# Changing a minibinder against ribosome maturation factor RimM

The target is ribosome maturation factor RimM from an Ignavibacteriales bacterium.

Target sequence: MNDFYLIAKILSAGKDGFVKVRLVPGLNINLDSIKFLFVDFWEQKKAIELEESFNLKQSVFLKFKNFDDDRDISVFIGRNIFVSTNDFEKVVSDVFINQNLIGSKVYRGQDLLGTVTDYFETPANPVIEISEEGGTNFLIPYVDSVFEKIDAENKILILNSDFGIDDDED

Starting minibinder: SPAIRARNPLEVTDARGRRFVVKLSPKDLDYRVGAVSLVQRGDRWRAVLNASRDGRPASLTRSAELLR

Computed backbone of the complex, before any changes:
């Protein structure tokens, strides 16, 4: 399985075949060295050649090779953009992916378990570190099946109430 | 990957071909283990196991060693 990192969502058509995209919050990227981006089509990621890009605040404008008129680019609107694992380190300078997660409060039921202090991308699934108020840290998988609610924008994560956590260094 | 009955030691090869030995205790052997994420914490490896017992999901985090 090839790993991909989500970097943006395509919002709208711009002029001259460009599309406007919104970056993942907190992400700073440089696409100058990137030849291909991956766009999500019906749960398939398709490599699309990048012809040109420029940045404006948190918006990026992209031109894809051979997608020149409005009819061609309309298929992209609303879709997610990814980079390959190999390219991710080239495009992200010092910005940590998923920085919305850092500082998130993690609950199970009414109990505050702690705050997210780190995020690890792995081939199997992402892992987050949670720091308890009291000084212990523990790791959990960051997958939908573990959570009742994921609201990373508001920095709130709610675990399933029956989810067990057993960290032998906790 | 399909879930397996936990056993000690648990050998894991990740999708990049790296081989690890995960150290489990006797109490862990009642679990079924699915995906295993290997995380490096300083000079040590930690395995985060997506596990279940009696249909109830759990995360087990244990020591792992990267094999040559």
């Amino acid at each position: 399985m090839n790993d991909f990192y989500l970097i943006a969502k395509i919002l709208s058509a711009g002029k001259d075949g460009f599309v406007k995209v919104r970056l993942v919050p907190g992400l700073n990227i440089n696409l100058d060295s990137i030849k291909f981006l991956f766009v999500d089509f019906w749960e398939q990621k398709k490599a699309i050649e990048l012809e040109e890009s420029f940045n404006l605040k948190q918006s990026v404008f992209l031109k894809f090779k051979n997608f020149d008129d409005d009819r061609d680019i309309s298929v992209f609107i609303g879709r997610n953009i990814f980079v390959s694992t190999n390219d991710f380190e080239k495009v992200v300078s010092d910005v940590f992916i998923n920085q919305n997660l850092i500082g998130s409060k993690v609950y199970r039921g009414q109990d505050l378990l702690g705050t997210v202090t780190d995020y690890f991308e792995t081939p199997a699934n992402p892992v987050i570190e949670i720091s308890e108020e009291g000084g212990t840290n523990f790791l959990i998988p960051y997958v939908d099946s573990v959570f009742e609610k994921i609201d990373a924008e508001n920095k709130i994560l709610i675990l399933n109430s029956d989810f067990g956590i057993d960290d032998d260094e906790d | 990957s399909p879930a397996i009955r936990a056993r000690n030691p648990l050998e894991v090869t990740d999708a990049r071909g790296r081989r690890f030995v995960v150290k489990l205790s006797p109490k862990d052997l009642d679990y079924r283990v699915g995906a295993v994420s290997l995380v490096q914490r300083g000079d040590r490896w930690r395995a985060v196991l997506n596990a279940s017992r009696d249909g109830r999901p759990a995360s087990l985090t244990r020591s792992a060693e990267l094999l040559r």

All structures and binding effects here were computed rather than measured, so read each as a prediction.

## S37->Q

The model suggested that S37->Q left affinity far lower than before. On the binder's third strand, S37 had hydrogen-bonded to the target's T122 and N125. Glutamine kept a bond to N125 and reached V127, but lost the bonds to T122 and the N125 backbone, while binder V48 lost touch with target I140. The longer side chain probably crowded this spot.

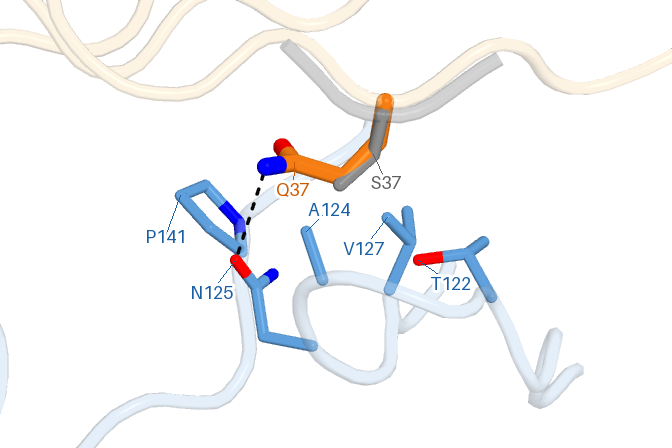
S37->Q near target T122, N125 and V127, with the old side chain gray, the new one orange and target residues blue. These views use one predicted model apiece and draw its polar contacts as dashes; a bond that most other predictions lack is treated as absent in the text.

## R46->F

The predicted verdict on R46->F was sharply reduced binding. From the binder's fourth strand, R46 had formed salt bridges with the target's acidic D167, D168 and E169. Phenylalanine, with no charge to offer them, found no lasting contact. Binder R44 also lost its salt bridge to target E169.

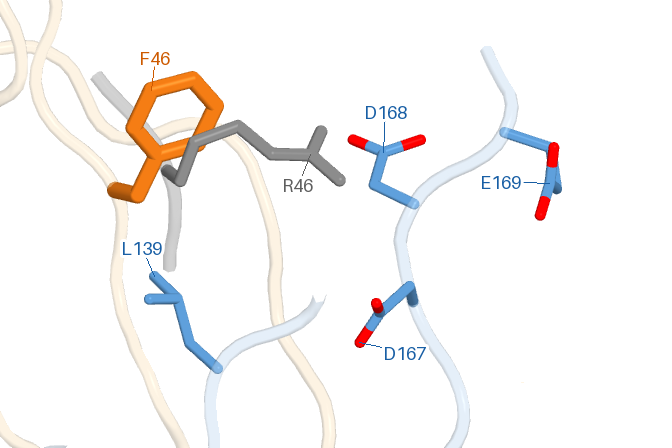
R46->F beside target D167, D168 and E169.

## R46->K

The R46->K variant was expected to bind less tightly than the running best. Lysine kept the positive charge, yet only grazed target L139, and the salt bridges from binder positions 44 and 46 disappeared. Arginine's longer reach and broad guanidinium group apparently mattered as well as its charge.

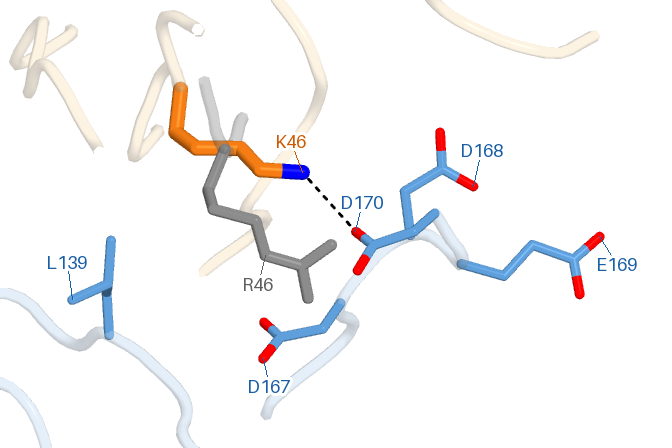
R46->K with target L139 and D167 through D170.

## S59->G

Modeling put affinity lower after S59->G. On the binder's fifth strand, S59 had paired its backbone with target G164 and D166 and rested against P141 and F163. Glycine preserved the pairing but gave up the packing, and its flexibility may also have loosened the strand.

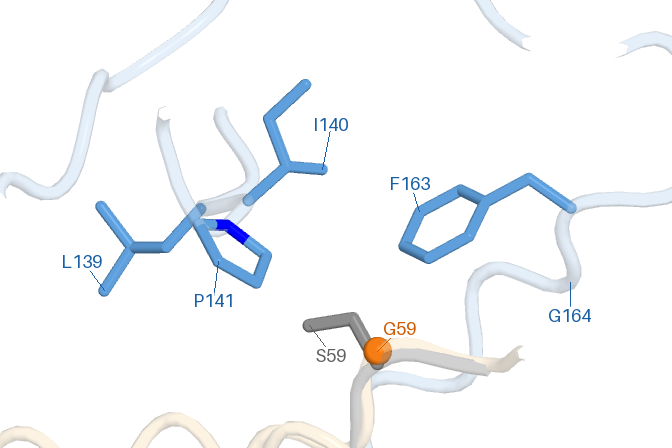
S59->G near target P141, F163 and G164.

## A58->K

For A58->K, the computed verdict was essentially unchanged binding. Alanine and lysine both lay against target G164, and the added charge found no partner, suggesting that this fifth-strand side chain contributed little. The running best kept alanine.

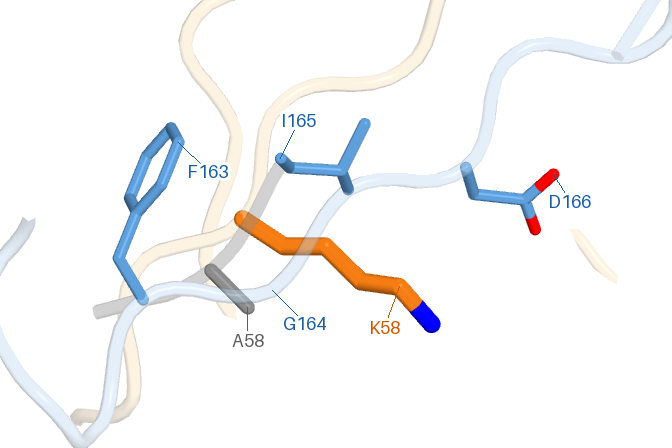
A58->K alongside target F163 through D166.

## T61->L

The T61->L variant was predicted to bind far less tightly than the running best. Binder T61 had continued the fifth strand's backbone pairing through target D166 and D168 while packing against D167. With leucine, the binder could not be placed reliably, so the new contacts were unknown. Threonine's compact, strand-favoring shape may have suited a site too tight for leucine.

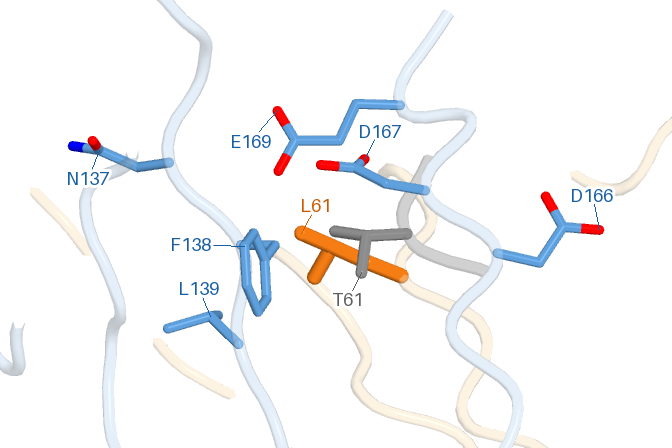
T61->L near target L139, D166 and D167.

## R46->W

The model suggested that R46->W lowered affinity substantially. Tryptophan leaned on target E169 but could not replace arginine's salt bridges, and binder R44 again let go of E169. A new hydrogen bond from binder Y31 to target D166, also seen with phenylalanine and lysine, evidently did not compensate.

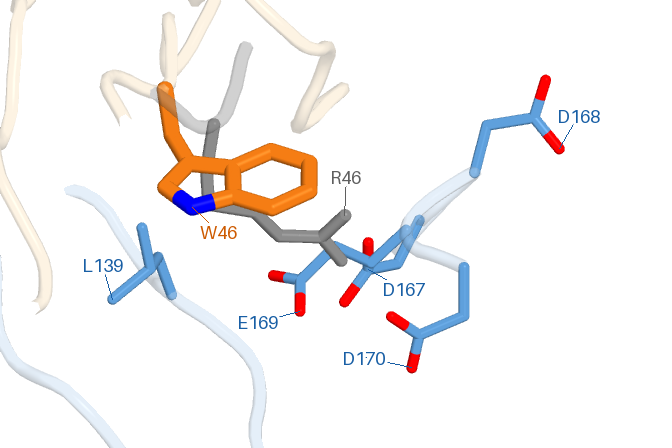
R46->W beside target D167, D168 and E169.

## S37->A

The predicted verdict on S37->A was greatly improved binding, and this variant became the running best. Alanine gave up serine's hydrogen bonds to target T122 and N125, retaining only the packing on T122. The contacts alone did not explain the gain. Perhaps those bonds had not repaid the cost of stripping water from the hydroxyl, and a small nonpolar group fitted better than either serine or glutamine.

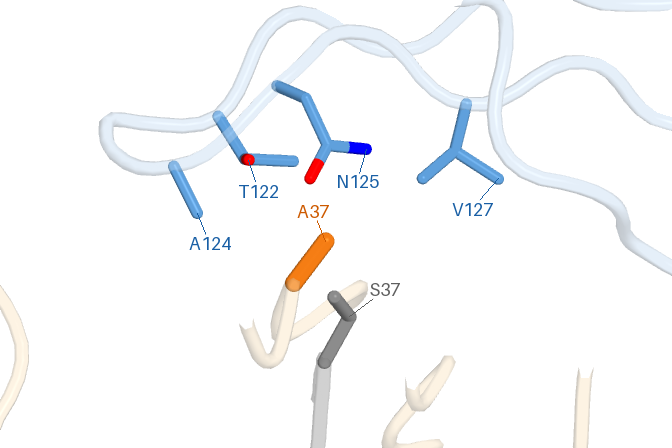
S37->A near target T122, N125 and V127.

## S59->V

The S59->V variant was expected to bind much less tightly than the running best, which now carried A37. Valine retained serine's backbone pairing and its packing on target P141 and F163. Nearby, binder R56 gained contacts with target D162 and F163, but binder V48 lost I140. The branched side chain may have wedged the surfaces apart. Taken with glycine, this suggested that position 59 needed a side chain, but a small one.

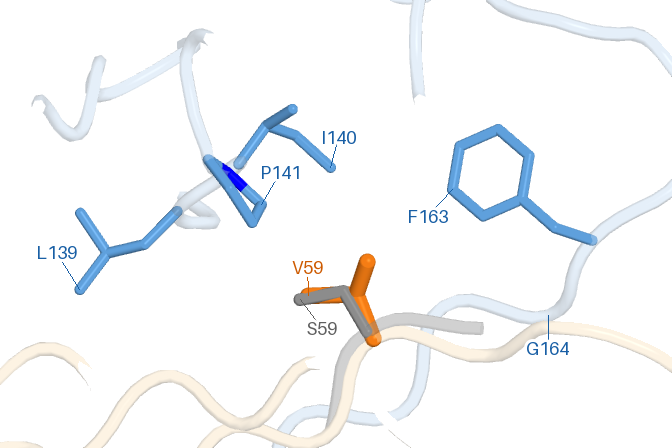
S59->V near target I140, P141 and F163.

## R44->K

According to the model, R44->K left affinity about where it was. Arginine on the binder's fourth strand had formed a salt bridge with target E169, whereas lysine held no consistent contact. That bridge thus seemed dispensable, so its loss probably did not explain the results at position 46. The change was not carried forward.

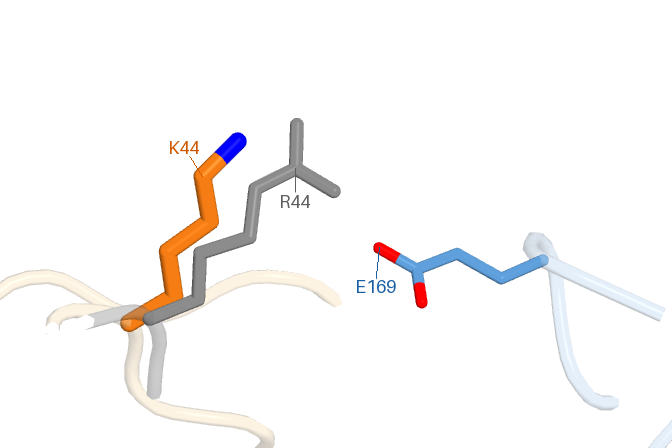
R44->K with target E169.

## V48->D

The computed verdict on V48->D was severely reduced binding. Valine, on the binder's fourth strand, had nestled against the target's hydrophobic V127, L139, I140 and P141. The aspartate variant yielded no trustworthy bound structure. Burying a carboxylate among nonpolar side chains is costly, which offered a likely reason.

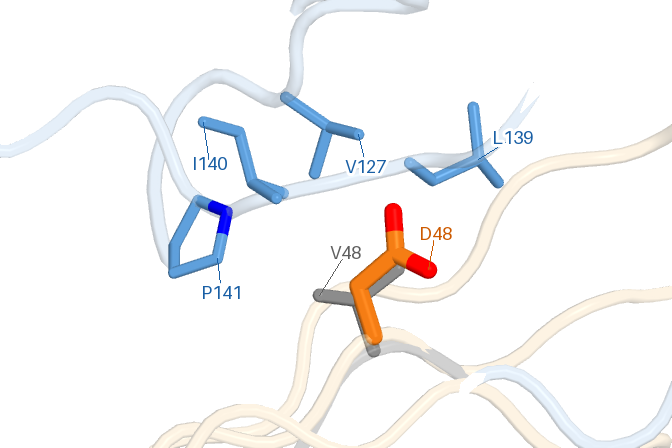
V48->D, with the variant laid onto the earlier design's pose, near target V127, L139, I140 and P141.

## D14->E

The D14->E variant was predicted to bind more tightly than the running best, and replaced it. On the binder's first strand, aspartate had only brushed target P123, while glutamate packed against it. With the charge unchanged, the extra methylene probably supplied the reach to meet the proline ring.

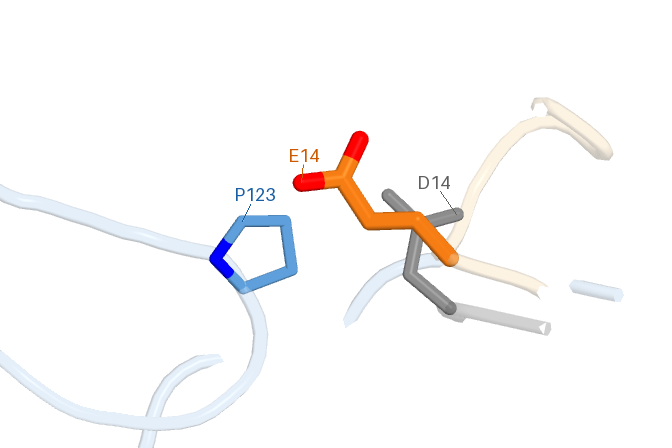
D14->E with target P123.

## R16->K

The model suggested that R16->K made little difference to affinity. In the running best, now carrying E14 and A37, this binder loop residue had made a salt bridge and a backbone hydrogen bond with target D3. Lysine settled against P123 instead. Either the exchange was roughly even or neither contact mattered much, and arginine stayed.

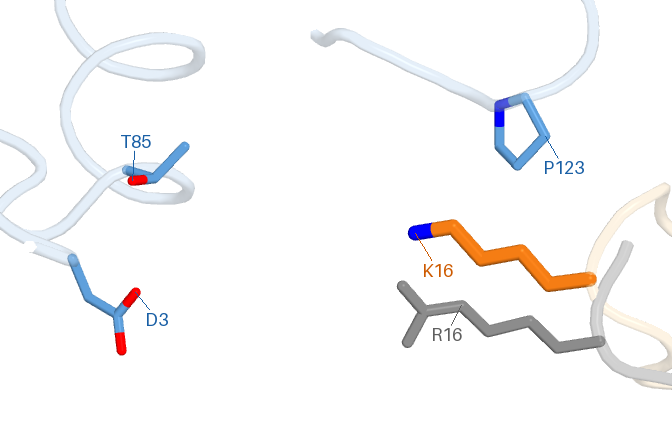
R16->K with target D3, T85 and P123.

## V39->A

For V39->A, the predicted verdict was reduced binding. From the binder's third strand, valine had covered target F120 and V127, but alanine reached only F120. Binder R46 picked up packing on target L139, apparently too little to make up for the thinner hydrophobic cover.

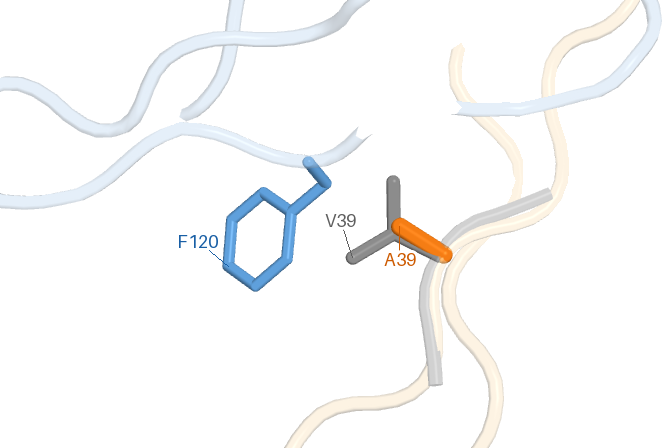
V39->A beside target F120, with the old binder laid onto the new pose.

## R46->N

The R46->N variant was expected to bind less tightly than the running best. Short, neutral asparagine packed on target L139 and made none of arginine's salt bridges to D167, D168 and E169. Neighboring contacts rearranged, with binder R41 gaining L139 and T61 losing it. As with the other replacements here, releasing the acidic stretch was the likely cost.

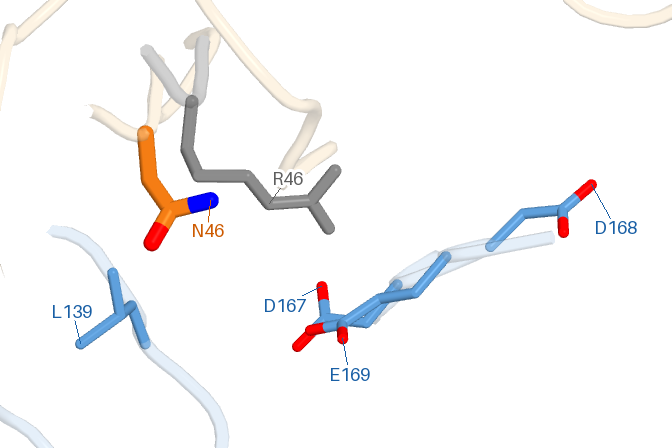
R46->N with target L139, D167, D168 and E169.

## N50->L

Modeling put affinity far lower after N50->L. On the binder's fourth strand, asparagine had hydrogen-bonded to target N125 and packed on P141. Leucine, similar in size but lacking the amide, scarcely met P141. The binder also shifted on the target, and its E14 lost target P123. The amide may have helped hold the binder in position.

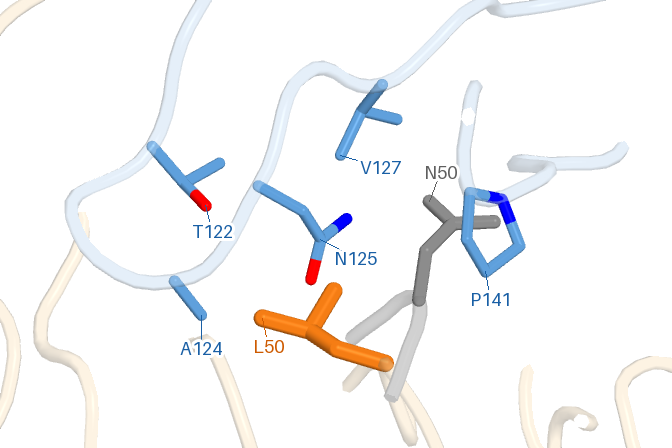
N50->L near target N125 and P141, with the old binder laid onto the new pose.

## The final design

The best design overall carried D14->E + S37->A. It was predicted to bind far more tightly than the starting minibinder, with a confidently modeled interface.

Final sequence: SPAIRARNPLEVTEARGRRFVVKLSPKDLDYRVGAVALVQRGDRWRAVLNASRDGRPASLTRSAELLR

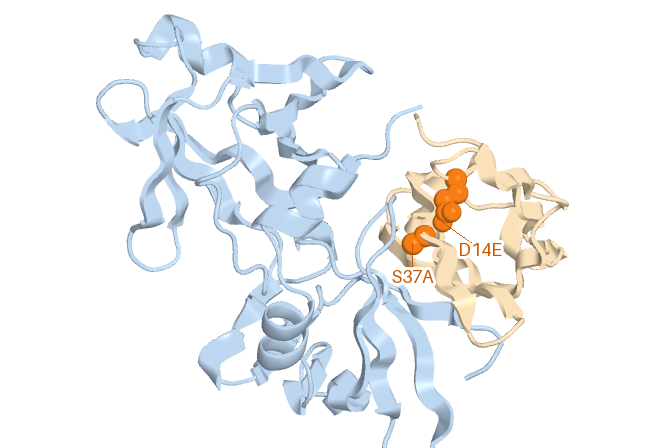
The final complex, with the target pale blue, the binder pale orange and the side chains that differ from the start as orange spheres.

## What this target wants from a binder

The predictions favor a binder strand that pairs its backbone with the target's G164, D166 and D168, here through P57, S59 and T61. Its side chains need a close fit: serine at 59 was preferred to glycine or valine, and threonine at 61 to leucine.

Beside that strand, the models favor valines at binder positions 39 and 48 to cover the target's hydrophobic F120, V127, L139, I140 and P141. Small, nonpolar alanine suits position 37 against target T122, asparagine at 50 supplies a hydrogen bond to N125, and glutamate at 14 reaches P123. The acidic stretch from D167 to E169 calls for arginine at binder position 46, where even lysine fell short. Positions 16, 44 and 58 appear more forgiving, each having tolerated lysine.

The predictions argue against extra bulk at 37, 59 or 61, trimming the valine at 39, a negative charge at 48, and hydrophobic replacements for the polar groups at 46 and 50.